# Interface mutations in a minibinder against staphylococcal VraC

Target, protein VraC from Staphylococcus: MQLYLKDGMEIREVQFTNEEVQNYCELLNIKYDHYVPTLMCAKLWPQFELFQSFSKKPIILKETHIKTQHQLQVDCTYEATLHKVSQKLIKNIIKYTYGLEINKDKKHCMYIKQIFIEVR

Starting binder, 75 residues: QPNIDATLYAPSNRRFLMGGSAKSWELFGLLVALILHFLYLYDQKGKAEGEPLDYEAAEKYFDEVEAKAKKMVAQ

Predicted structure:
């Protein structure tokens, strides 16, 4: 559920179901431990209206910064905040920088900064 | 799972199409998470074993993961 959208910031309620997480773990051949694998949060980008405003051109993942502090529980609702940090045109390349923060009950759970590149 | 504090660089210019449909958006999000998580695990394995990372072999293995993900989303 979208809670906020203004000035390059969008806040949404997000959740990973038990089934979703089991399927994800199977794809990577990792043990399911009843928690959300932290890097699975990188799945959340397309849920945001602010992110979906991209053109249909292909993008490249270039660089990811990730810092985690608390594991997310399956079937629990968290607050996800997406920031559009910057968009820069450099010759024939557009460089997009997005930040994603996950919180619950005043606890900071994790942050991802992702750099995407679009070749015009 | 241990806490992560990492910077991950994608060694290839693998291109991702953002969706025009609900399934296309779902696949995009899943593939982004899978490739980042795979790179993290592969990097950790390389550090633990003290071996140079073979990014070409890793890309081939990830093609298999991508194929499975596409089948899963199509269901």
């Amino acid at each position: 559920m979208q809670l906020y959208l203004k000035d390059g910031m969008e806040i949404r309620e997000v959740q990973f179901t038990n089934e979703e997480v089991q399927n994800y773990c199977e794809l990577l051949n990792i043990k399911y431990d009843h928690y959300v694998p932290t890097l699975m949060c990188a799945k959340l980008w397309p849920q945001f209206e602010l992110f979906q405003s991209f053109s249909k051109k292909p993008i490249i993942l270039k660089e990811t910064h990730i810092k985690t502090q608390h594991q997310l529980q399956v079937d629990c609702t968290y607050e996800a905040t997406l920031h559009k940090v910057s968009q820069k045109l450099i010759k024939n390349i557009i460089k997009y920088t997005y930040g994603l923060e996950i919180n619950k009950d005043k606890k900071h759970c994790m942050y991802i900064k992702q750099i995407f590149i679009e070749v015009r | 799972q241990p806490n992560i504090d990492a910077t991950l660089y994608a060694p290839s210019n693998r291109r991702f199409l953002m969706g025009g449909s609900a399934k296309s958006w779902e696949l995009f999000g899943l593939l982004v998470a899978l490739i980042l998580h795979f790179l993290y695990l592969y990097d950790q394995k390389g550090k633990a074993e003290g071996e140079p990372l073979d990014y070409e072999a890793a890309e081939k293995y990830f093609d298999e993961v991508e194929a499975k993900a596409k089948k899963m989303v199509a269901q």

The site comprised a VraC strand, Ile59 to Thr68, which paired with the binder's strand and following loop, and a helical surface, including VraC Tyr24, Leu27, Leu39 and Phe51, which held the binder's first helix. All structures and outcomes here were predicted by computation, and none was measured.

Each variant was made from and compared with the reference, the best design up to that point. Residues belong to the binder unless assigned to VraC or the target.

## The first helix and the paired strand

The mutation p.Leu30Tyr replaced a helix leucine that lay against VraC Tyr24, Leu27 and Lys43. It was predicted to destabilize the complex and was dropped. Tyr30 missed target Leu27, and His37 lost its hydrogen bond to target Tyr24, suggesting that the ring disturbed the seating of the helix.

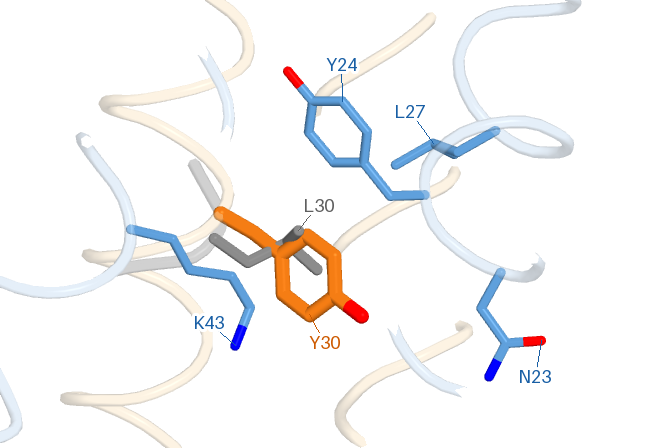
The p.Leu30Tyr site, with the old side chain gray, the new one orange, and VraC Asn23, Tyr24, Leu27 and Lys43 blue. In every panel, a dashed line is a polar contact in that particular model; the discussion ignores those that don't recur across predictions.

The next variant combined p.Asn3Ile, p.Leu8Phe and p.Lys68Ile. Asn3 had touched VraC Thr68 and Gln69, Leu8 had paired with the backbone of target Thr64, and Lys68, in the second helix, had grazed target Leu27. Strong destabilization was predicted. Phe8 kept the pairing and Ile68 reached target Leu27, but Ile3 made little contact, Leu30 lost packing and His37 lost its hydrogen bond. No single mutation could be blamed.

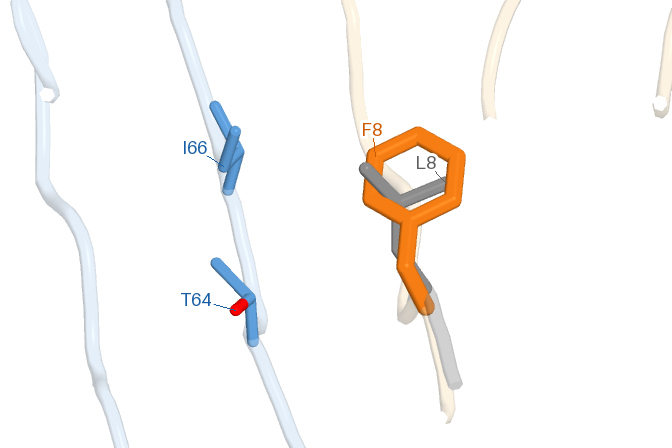
The mutation p.Leu8Phe beside VraC Thr64 and Ile66.

Together, p.Asp5Trp, p.Tyr9His and p.His37Val replaced strand residues touching VraC Lys67 and Glu63, respectively, and the histidine bonded to target Tyr24. This set was predicted to destabilize the complex severely, and the binder could not be placed reliably. Valine's side chain cannot hydrogen-bond, a possible cause, although the strand mutations may also have contributed.

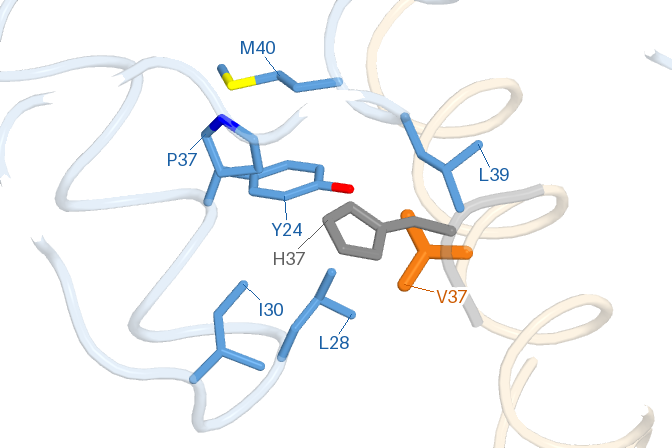
The p.His37Val site among VraC Tyr24, Leu28, Leu39 and Met40.

## Along the first helix

In p.Trp25Lys, lysine replaced a ring resting on VraC Pro46, Phe51 and Gln52. The variant was predicted to stabilize the complex and became the reference. Lys25 hydrogen-bonded to target Gln52, while Met18 exchanged target Phe54 and Ile59 for Pro46. A flexible donor probably suited the glutamine better than a bulky ring did.

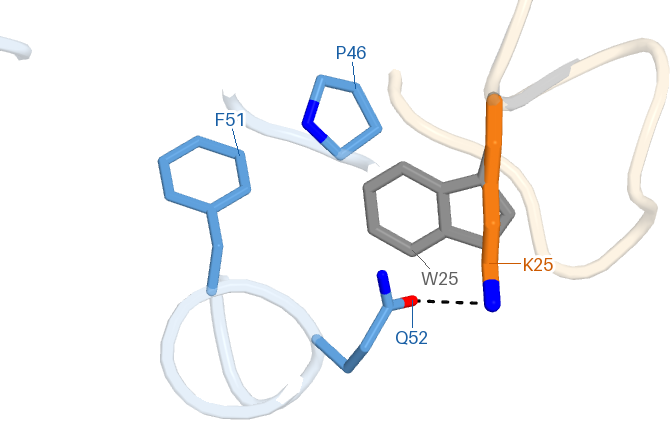
The mutation p.Trp25Lys with VraC Pro46, Phe51 and Gln52.

Leu34, nestled against VraC Tyr24, Leu27 and Leu28, was changed by p.Leu34Lys. The predicted result was a much less stable complex. Lys34 retained the leucines but lost the tyrosine, and Leu30 and Ala33 lost contact with target Lys43. Placing a charge on this hydrophobic patch was probably costly.

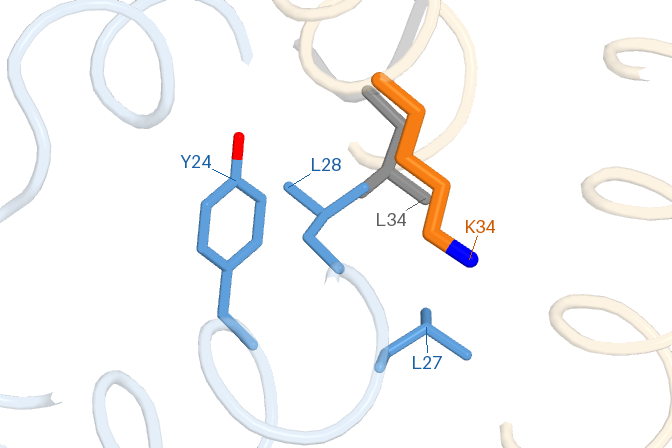
The p.Leu34Lys site with VraC Tyr24, Leu27 and Leu28.

Another variant carried p.Ile4Arg, p.Phe28Tyr and p.Lys68Arg. Ile4 had touched VraC Thr38 and paired with its Thr68, Phe28 had met target Pro46, Phe51 and Ile59, and Lys68 had skimmed target Leu27. Predicted stability hardly changed, so the reference stood. Arg4 kept the backbone bonds and Arg68 gained packing, but Arg4 missed target Thr38 and Tyr28 missed target Ile59. Opposing effects may have cancelled.

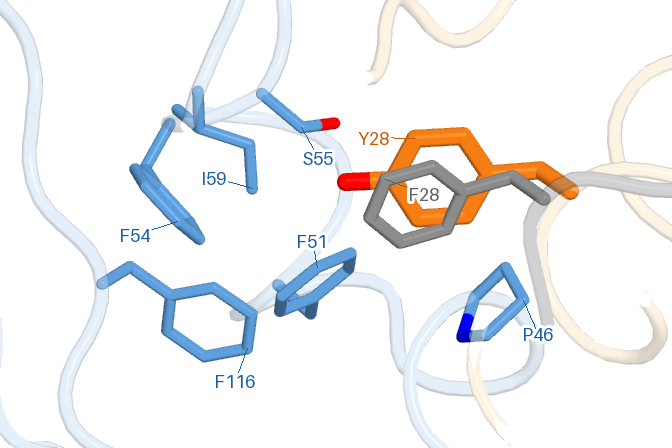
The mutation p.Phe28Tyr near VraC Pro46, Phe51, Ile59 and Phe116.

With p.Ile35Tyr, an aromatic ring replaced a side chain that only brushed VraC Leu61. Stabilization was predicted, and Tyr35 joined Lys25 in the reference. The tyrosine remained just as peripheral, while Met18 regained target Phe54 and Lys25 lost packing against target Gln52. These contacts did not clearly explain the gain.

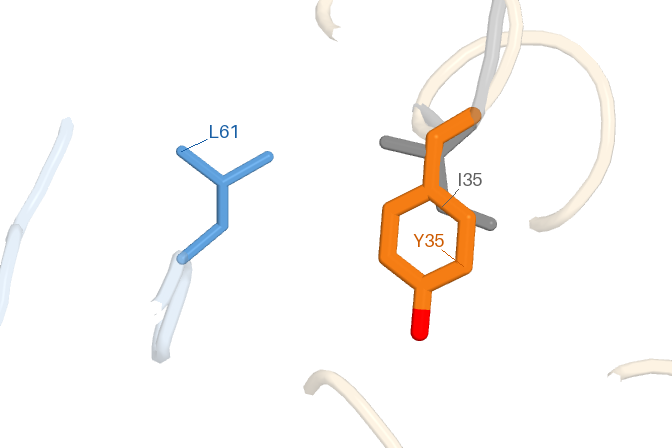
The p.Ile35Tyr site beside VraC Leu61.

## Strand side chains and the helix face

The strand mutation p.Tyr9Arg removed a ring lying against VraC Glu63. It was predicted to leave stability about the same and was not retained. Arg9 formed a salt bridge with that glutamate, whose benefit may have been offset by the cost of shedding water.

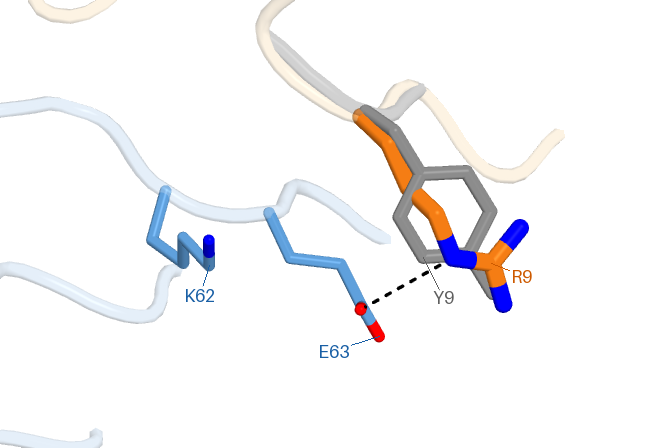
The mutation p.Tyr9Arg with VraC Lys62 and Glu63.

His37, which bonded to VraC Tyr24 and also touched its Leu28 and Leu39, was shortened by p.His37Ser. The modelled effect was neutral. Ser37 lost target Leu39, which Leu36 picked up, but kept the hydrogen bond, suggesting that a polar group mattered more here than the ring.

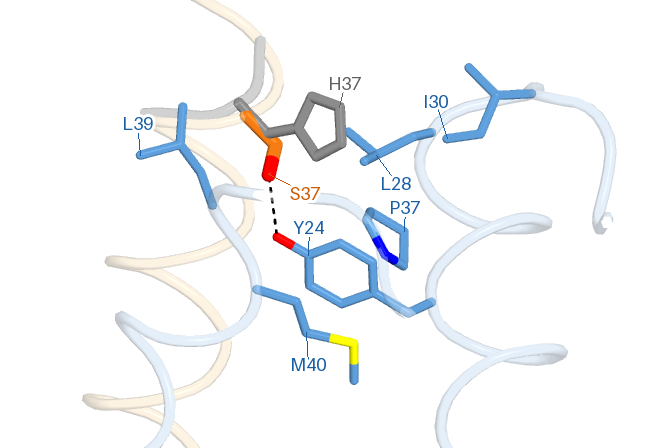
The p.His37Ser site with VraC Tyr24, Leu28 and Leu39.

The combination p.Asn3Gln, p.His37Asp and p.Phe38Tyr altered the asparagine beside VraC Thr68 and Gln69, the same histidine, and a phenylalanine at the fringe of target Leu28. It was predicted neither to stabilize nor to destabilize the complex appreciably. Gln3 bonded to target Gln69, and Asp37 to target Tyr24 and the backbone of its Leu39 and Met40, while Tyr38 stayed marginal. The added bonds may only have repaid the burial of a charge.

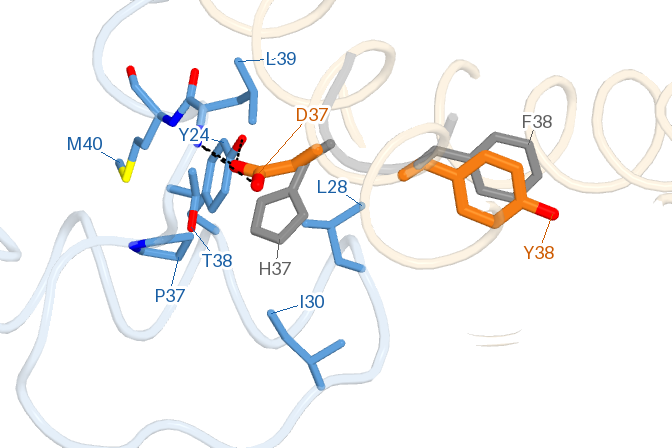
The mutations p.His37Asp and p.Phe38Tyr near VraC Tyr24, Leu28, Leu39 and Met40.

Gly29 had made only faint contact with VraC Ala42, Lys43 and Pro46 before p.Gly29Trp. This mutation was predicted to destabilize the complex greatly. Trp29 reached target Trp45, Pro46, Phe51, Phe54 and Phe116, but Met18 lost target Pro46, Phe51 and Gln52. The indole apparently competed for space that the binder already used.

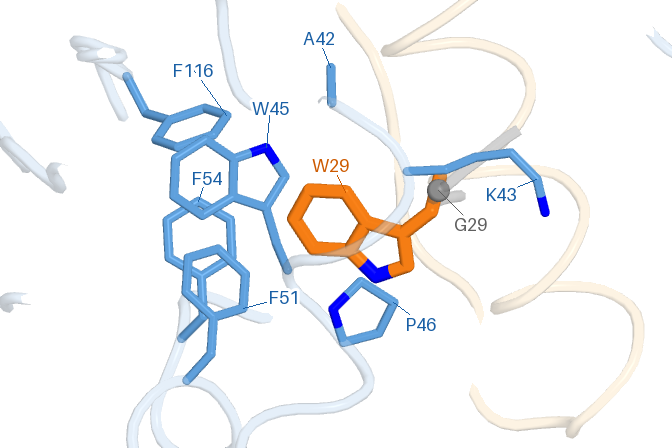
The p.Gly29Trp site among VraC Trp45, Pro46, Phe51, Phe54 and Phe116.

In p.Tyr9Lys, the tyrosine next to VraC Glu63 was replaced again. Computed stability was essentially unaltered. Lys9 touched the glutamate without a salt bridge, so positive charge seemed to offer little here, as with arginine.

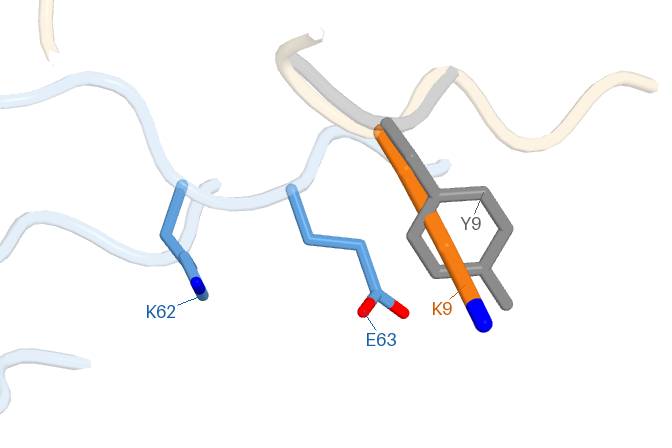
The mutation p.Tyr9Lys beside VraC Lys62 and Glu63.

Ala6, paired with the backbone of VraC Ile66, underwent p.Ala6Thr. The prediction showed no clear change, and alanine was retained. Thr6 preserved the pairing and added a hydrogen bond to target His65, consistent with a position that acted mainly through its backbone.

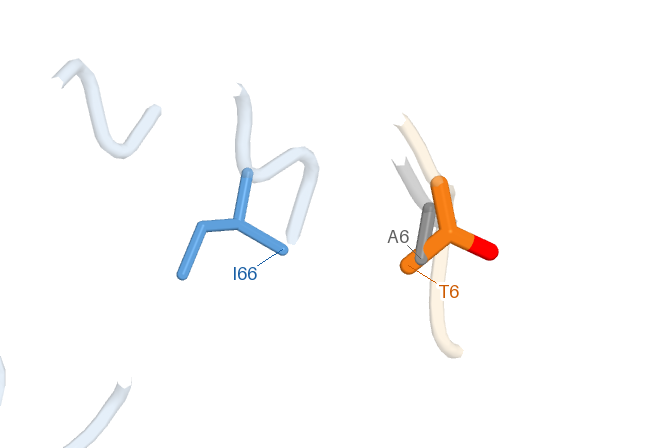
The p.Ala6Thr site with VraC Ile66.

## Helix positions 36 to 38 and the amino terminus

The adjacent mutations p.Leu36Ser, p.His37Gln and p.Phe38Val were made together. Leu36 had contacted VraC Leu61 and Thr64, His37 had bonded to target Tyr24, and Phe38 had scarcely reached target Leu28. The variant was predicted to stabilize the complex, and all three were carried forward. Ser36 touched target Leu39 and hydrogen-bonded to target Gln114. Gln37 kept the histidine's contacts and added a bond to the backbone of target Leu39, while Val38 remained peripheral. Satisfying these polar groups without a charge may have helped, but no mutation was tested alone.

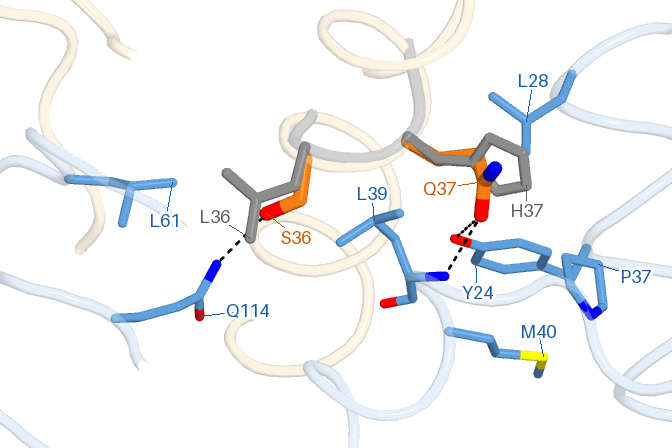
The mutations p.His37Gln and p.Leu36Ser with VraC Tyr24, Leu39, Leu61 and Gln114.

In this reference, p.Asn3Ser shortened a loop residue that now only grazed VraC Thr68 and Gln69. Predicted stability stayed level. Ser3 lightly touched target Thr68 alone, so there was probably little to lose.

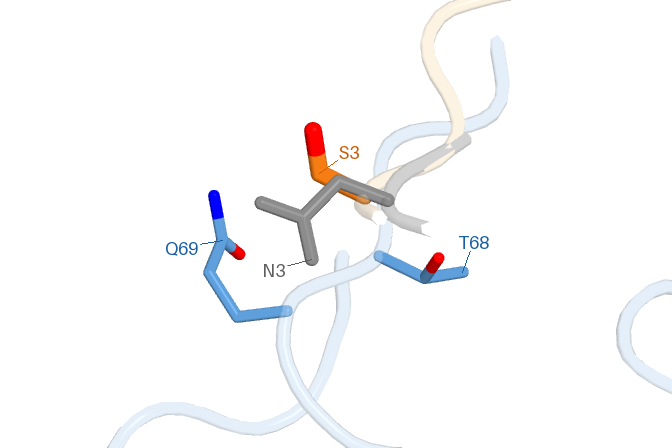
The p.Asn3Ser site beside VraC Thr68 and Gln69.

The mutation p.Gln1Tyr replaced a residue that lay against VraC Gln71 and bonded to its backbone. The complex was predicted to be about as stable as before. Tyr1 kept the contact without the bond, which presumably contributed little at a chain end.

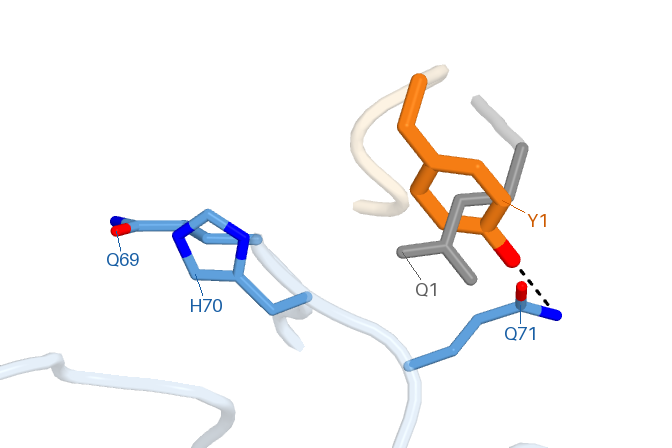
The mutation p.Gln1Tyr with VraC Gln69, His70 and Gln71.

## The whole interface

The best design carried p.Trp25Lys, p.Ile35Tyr, p.Leu36Ser, p.His37Gln and p.Phe38Val, and was predicted to form a far more stable complex than the starting binder.

Final binder: QPNIDATLYAPSNRRFLMGGSAKSKELFGLLVALYSQVLYLYDQKGKAEGEPLDYEAAEKYFDEVEAKAKKMVAQ

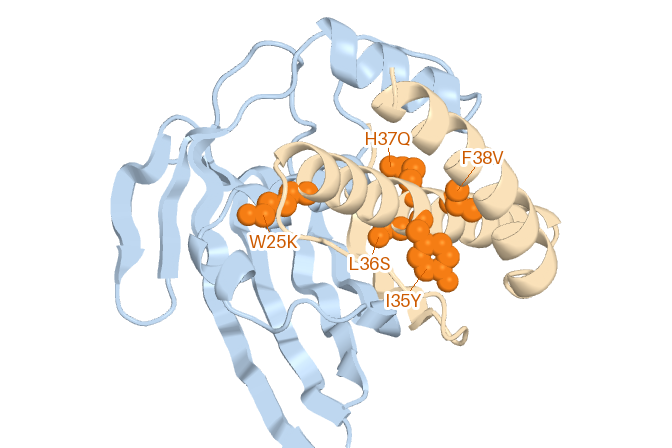
The final complex, with VraC pale blue, the binder pale orange and side chains differing from the start as orange spheres.

The predictions favored a binder that paired with the VraC strand through the backbone of positions 4, 6, 8, 10 and 16, and covered hydrophobic patches with Met18, Phe28, Leu30, Ala33 and Leu34. They also favored lysine at 25, facing target Gln52, tyrosine at 35, for unclear reasons, and Ser36, Gln37 and Val38 as a set. Every tolerated residue at 37 hydrogen-bonded to target Tyr24. Positions 1, 3, 6 and 9 accepted the single mutations tried, without gain.

The predictions argued against lysine at 34, tryptophan at 29 and, less strongly, tyrosine at 30. Phe8, Trp5 and Val37 remained suspect, having appeared only in unfavorable combinations. Added contacts alone did not ensure a predicted gain, particularly when they displaced existing ones.